Following an antibody Fv across the surface of a DUF4286 protein

The target is a DUF4286 domain-containing protein from Cytophagales, possibly just one domain of it. The site is mostly helical, mixing hydrophobic side chains with charged and polar ones.

Target sequence: MILYNVTVAIEKTVEEDWKVWMRDIHIPEVMATGAFVEHKFFRVMKEEEESSSYSIQYFAENHSKLQTYLGQHAPGLQQKAGDAFPGKFAAFRTLLQEVE

Starting antibody Fv: VH: EVQLQESGPSLVKPSQTLSLTCSVTGDSITSGDWSWIRKFPGNKLEYMGYILSGGATFYHPSLKSRISITRDTSKNQYYLQLNSVTTEDTATYYCARYQGGYWGQGTSVTVSS VL: DIVLTQSPATLSVTPGDSVSLSCRASQSVAIFLHWYQQKSHESPRLLIKYADQLESGIPSRFSGSGSGTDFTLSINSVETEDFGMYFCQQIRPANTTFGGGTKLEIK

Predicted structure:
């Protein structure tokens, strides 16, 4: 199992709208690619004044499915996030492999 | 400039499959999201579904059992299939790029025996 | 389905008037609502996205406001080219719906 973890810092002024967008629009579109079998959506338990941080975890069965997602699907989906919340968030991504 | 054009039959018999083609010029269909929308008599619009730039699809729940949206990237075309049509599927059908002013001109489809 | 109710159904105005068109959702759609214009014999044109973001190339006399269930499209000083149909759309992927439309016509 490979974990594709996206960490997002979102401005508090749009945080509630962004959470609705994530749950109702963005995460469903990511899952519809077929690359991932499961997702989890967490708030990072850290107090910051102007932003909140979240972890969105997508679980891929193998590296091939993840590579297809990153090459074929991710660019368009990431651009849509920038169109919906321009200048309101920063994101970075971490790939993790399950330790047996 | 991006242009979209619908093509296909203007008359389809009940119980048959409606098949439409959208030909896209001016941009690659892998660079955006592409949708099918229809306008019924009386000006009611219905969003039928769309295909993402990567090829994943979403369909309106009321159509999910009988709709298919596919594409051919080598022809820069995407397609609508709507199975088991009835007279209630009579509408003007549009192809459109998501989040832009790029819609086709629309094609009128009548479902009648 | 989320039902979008547009009012009024028809709005008759003189060029130069300022108008507001209403869209009400049967449940909250947050800010995820777009506005379109469709003139006679033309394809729809996107005016406003995400409740209040003016689309590139659309005149600044158009503006959008609202969130949740109540949304407004405003046209400041209507011009003769603005007459036609106006639709709202909520943009949830599996449940995208349109309103019934408002016809803007010359008085």

HC and LC mark the binder's heavy and light chains, each numbered sequentially. At the start, the LC covers target D17 to I25 and reaches A84 and F85, while the HC meets target P28, E29, A32, Q72 and K80. Each trial modifies the incumbent, the best design so far. Nothing here is measured in a lab: the structures and the effects of substitutions are all computed.

In trial 1, the predicted effect of LC F32→Y on binding is strongly negative. In CDR-L1, the phenylalanine lies against target V20, W21, I25 and F85, whereas the variant has no reliably modelled complex. Tyrosine adds only a hydroxyl, so this hydrophobic patch probably lacks the room or a partner for a polar group.

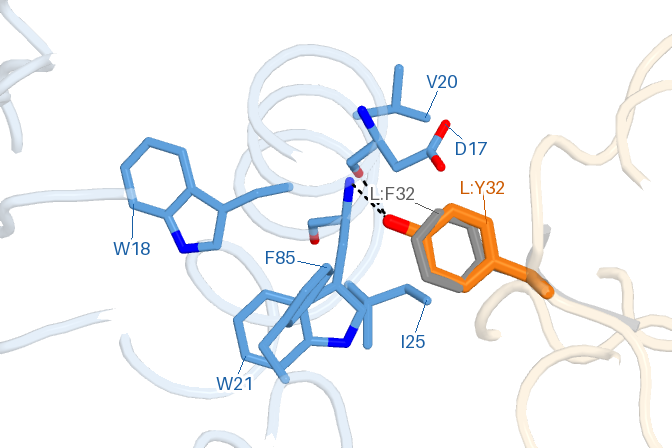
LC F32→Y near target V20, W21, I25 and F85, with the old side chain gray, the new one orange and target residues blue. The close-ups each come from a single predicted structure, whose polar contacts are dashed; the discussion ignores those that don't recur across predictions.

In trial 2, predicted binding with HC F58→A worsens sharply. The CDR-H2 ring spans target P28, E29 and A32, and without it the binder cannot be placed with confidence. A methyl group presumably covers too little of this helix.

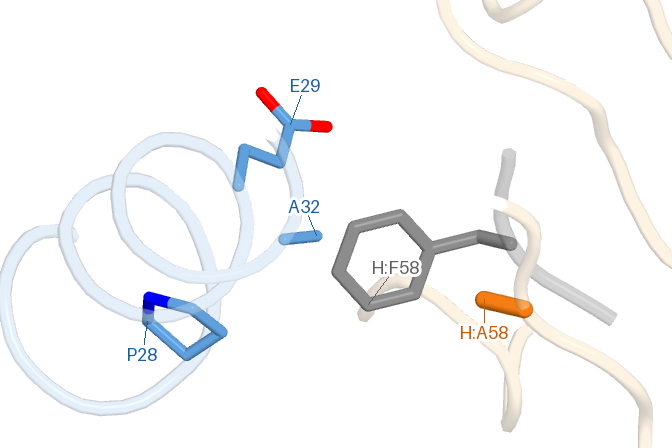
HC F58→A beside target P28, E29 and A32.

In trial 3, the HC G54→S variant's modelled grip is looser than before. The CDR-H2 glycine hydrogen-bonds through its backbone to target Q72. Serine instead rests against target T33 and H73, while HC D33 loses its packing on target K80 and LC A30 leaves target V20. Even a small side chain seems to shift the fit.

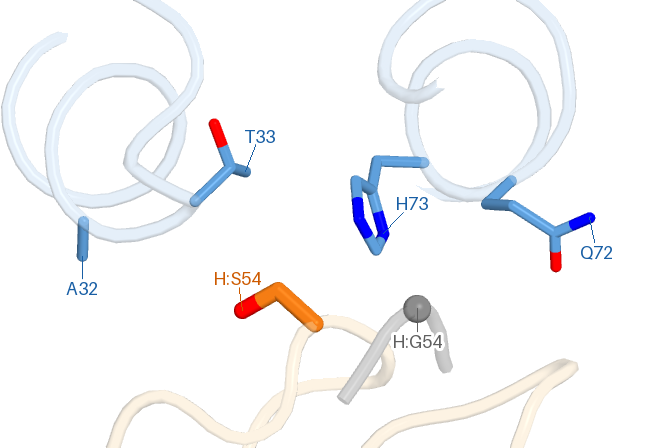
HC G54→S among target T33, Q72 and H73.

In trial 4, the HC G54→T/G55→R variant is predicted to bind far less avidly than the incumbent. Threonine makes the same trade as serine, and arginine finds no stable partner where glycine grazed target H73. The same two distant contacts disappear, as does that of LC I91 with target I25. Crowding at HC 54 fits, although either substitution could contribute.

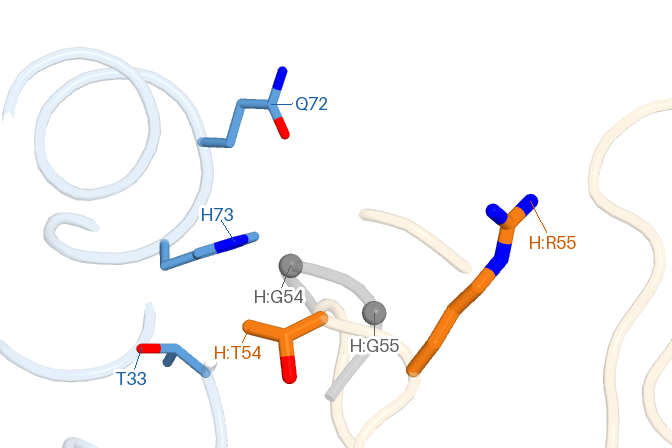
HC G54→T/G55→R near target T33, Q72 and H73.

In trial 5, HC D33→R/Y50→W is expected to lower affinity greatly. HC D33, in CDR-H1, forms a salt bridge with target K80, and HC Y50, in CDR-H2, hydrogen-bonds to target E29. The variant has no dependable binding geometry. Arginine may repel the lysine and tryptophan may be too bulky, but their effects cannot be separated.

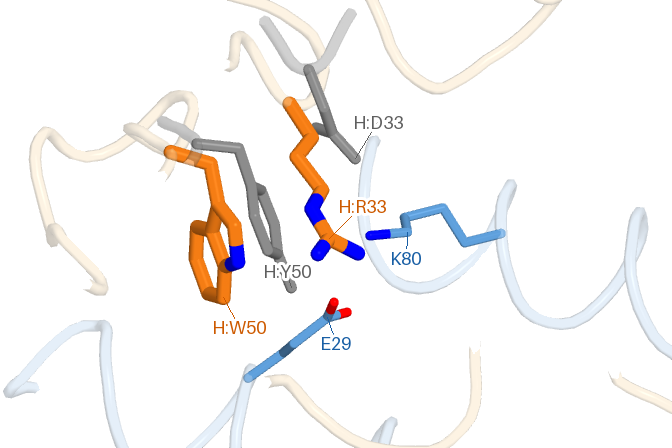
HC D33→R/Y50→W laid onto the earlier design's pose, with target E29 and K80.

In trial 6, the predicted effect of HC W34→S/Y98→R is positive, and this variant becomes the incumbent. Neither residue at CDR-H1 position 34 holds a contact with the target. In CDR-H3, the tyrosine brushes target K80 and its replacement brushes target Q79. HC Q99 now packs against that lysine in place of HC D33, which keeps its salt bridge, and LC R92 loses its packing against target D24. These contacts do not readily explain the gain.

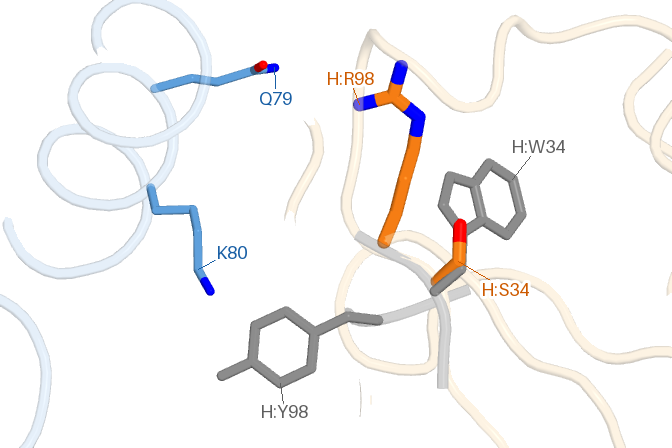
HC W34→S/Y98→R with target Q79 and K80.

In trial 7, predicted binding with LC D52→T/Q53→R improves, and both CDR-L2 substitutions are carried forward. Position 52 stays clear of the target. The glutamine hydrogen-bonds to the backbone of target A84 and lies against target P86; arginine keeps both contacts and also bonds to the backbone of target D83. Its long, donor-rich side chain plausibly suits the carbonyls at this helix end, though removing the aspartate's charge may help too.

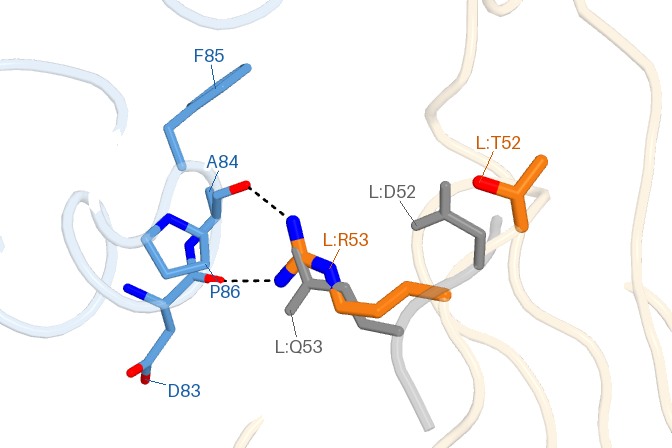
LC D52→T/Q53→R beside target D83, A84 and P86.

In trial 8, the LC Y50→F variant's modelled grip is about the same as before, so the incumbent stays. Either ring at this CDR-L2 position rests on target A84, suggesting that the hydroxyl contributes little.

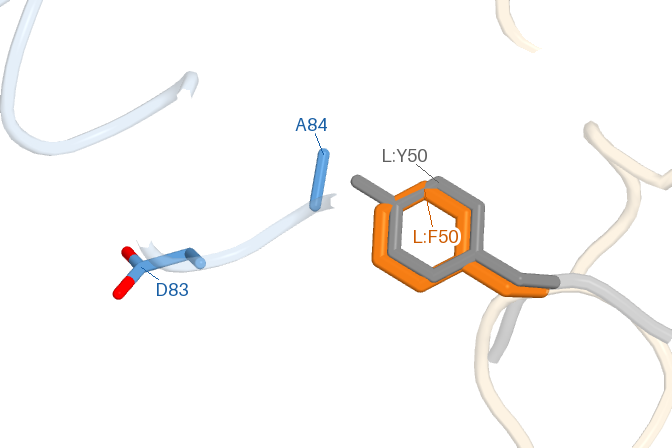
LC Y50→F with target D83 and A84.

In trial 9, the HC L52→V/R98→K variant is predicted to bind much less avidly than the incumbent. The CDR-H2 leucine reaches target E29, L77 and K80, but the shorter valine holds none of them, and lysine gives up arginine's faint contact with target Q79. HC G54 loses its bond to target Q72, and HC D33 ends up near the like charge of target E29. Losing leucine's reach is a plausible cause, although it is not tested alone.

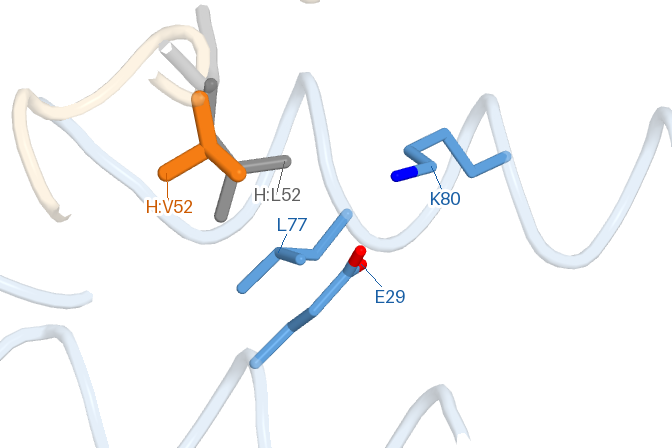
HC L52→V with target E29, L77 and K80.

In trial 10, HC G54→E/A56→G is expected to reduce affinity substantially. Glutamate only skims target T33, and the bond to target Q72 is gone. At CDR-H2 position 56, a backbone-to-backbone hydrogen bond with target A32 replaces alanine's packing there. The HC D33 salt bridge also breaks. Again the loop seems to tolerate a side chain at position 54 poorly, though the lost methyl may share the blame.

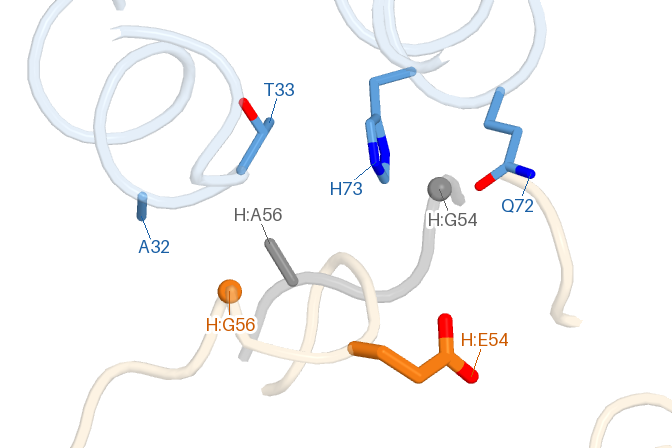
HC G54→E/A56→G near target A32, T33 and Q72.

In trial 11, the predicted effect of HC D33→K/Y50→F is strongly negative. The pair removes the acid that pairs with target K80 and the hydroxyl that bonds to target E29, and no convincing complex emerges. Phenylalanine adds no bulk, so suspicion leans toward placing one lysine opposite another.

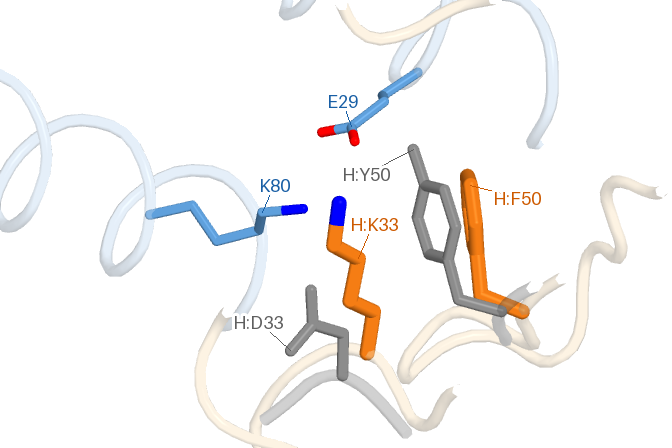
HC D33→K/Y50→F laid onto the earlier design's pose, with target E29 and K80.

In trial 12, predicted binding with LC Y50→R worsens. Arginine still lies against target A84, but LC R53 loses its bond to target D83 and LC F32 parts from target F85. HC D33 also replaces HC Q99 in packing against target K80. A flexible, charged side chain may support the neighbouring LC contacts less well than a flat ring does.

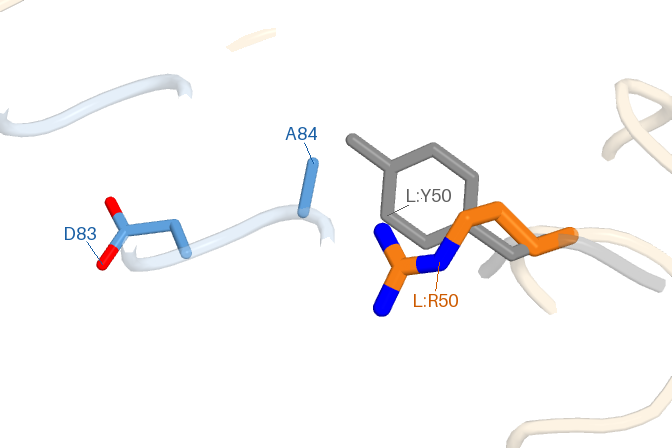
LC Y50→R with target D83 and A84.

In trial 13, the modelled grip of the HC D33→R/LC A30→H variant is far looser than before. The aspartate's salt bridge to target K80 and the CDR-L1 alanine's contact with target V20 give way to an unresolved binding mode. Histidine might crowd the valine, but this result also recurs whenever HC 33 turns positive, whatever the accompanying substitution.

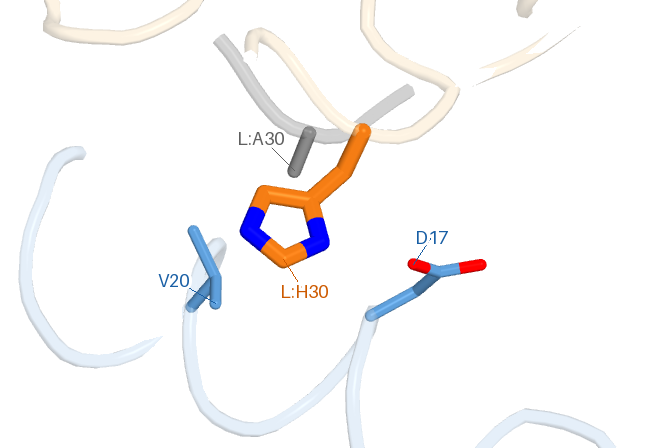
LC A30→H near target D17 and V20.

In trial 14, the HC G55→W/LC Y50→N variant is predicted to bind far less avidly than the incumbent. Tryptophan hydrogen-bonds to target Q72, where glycine merely grazed target H73, but HC G54 loses its own bond to that glutamine. Asparagine scarcely reaches target A84, on which the tyrosine rested. The HC D33 salt bridge and the LC R53 bond to target A84 both vanish. Added bulk in one loop and a missing ring in the other could each be responsible.

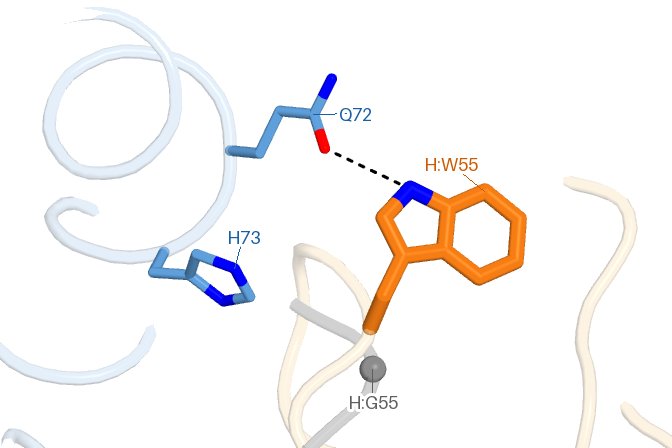
HC G55→W with target Q72 and H73.

In trial 15, HC Y50→L is expected to raise affinity, and it is kept. Tyrosine both packs against and hydrogen-bonds to target E29, while leucine hardly meets it. HC D33 regains its packing against target K80 as HC Q99 loses it. The hydrogen bond is evidently dispensable, which strengthens the case against the charge reversals in trials 5 and 11. Perhaps the smaller side chain lets its neighbours settle better; the contacts alone leave this open.

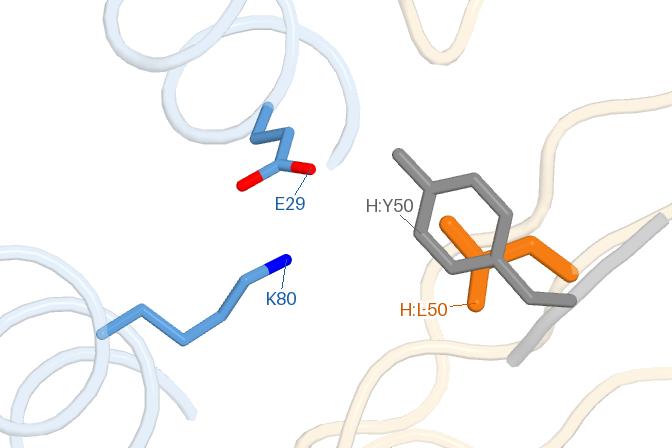
HC Y50→L with target E29 and K80.

The best design overall carries HC W34→S/Y50→L/Y98→R and LC D52→T/Q53→R. Its interface is modelled with confidence, and it is predicted to bind far better than the starting Fv.

Final sequence: VH: EVQLQESGPSLVKPSQTLSLTCSVTGDSITSGDSSWIRKFPGNKLEYMGLILSGGATFYHPSLKSRISITRDTSKNQYYLQLNSVTTEDTATYYCARRQGGYWGQGTSVTVSS VL: DIVLTQSPATLSVTPGDSVSLSCRASQSVAIFLHWYQQKSHESPRLLIKYATRLESGIPSRFSGSGSGTDFTLSINSVETEDFGMYFCQQIRPANTTFGGGTKLEIK

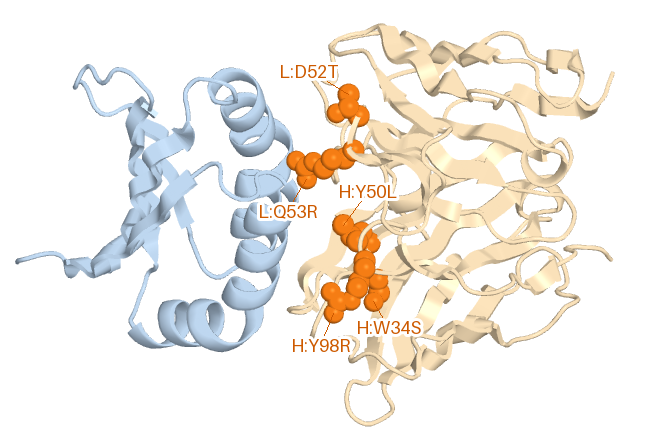
The final complex, with the target pale blue, the binder pale orange and side chains that differ from the start as orange spheres.

For this target, the predictions favor phenylalanine at LC 32 against target V20, W21, I25 and F85, and at HC 58 against target P28, E29 and A32. They favor glycine at HC 54 beside target Q72, an aromatic ring at LC 50 over target A84, and leucine over tyrosine at HC 50. Evidence from paired substitutions supports an acid at HC 33 facing target K80, leucine at HC 52, and arginine at LC 53 for the backbone of target D83 and A84. LC I91 and P93 on target I25, and the LC R92 salt bridge to target D24, also belong to the interface but go untested. The changes to avoid are a hydroxyl at LC 32, truncation at HC 58, a side chain at HC 54, arginine at LC 50 and, probably, positive charge at HC 33 or bulk at HC 55.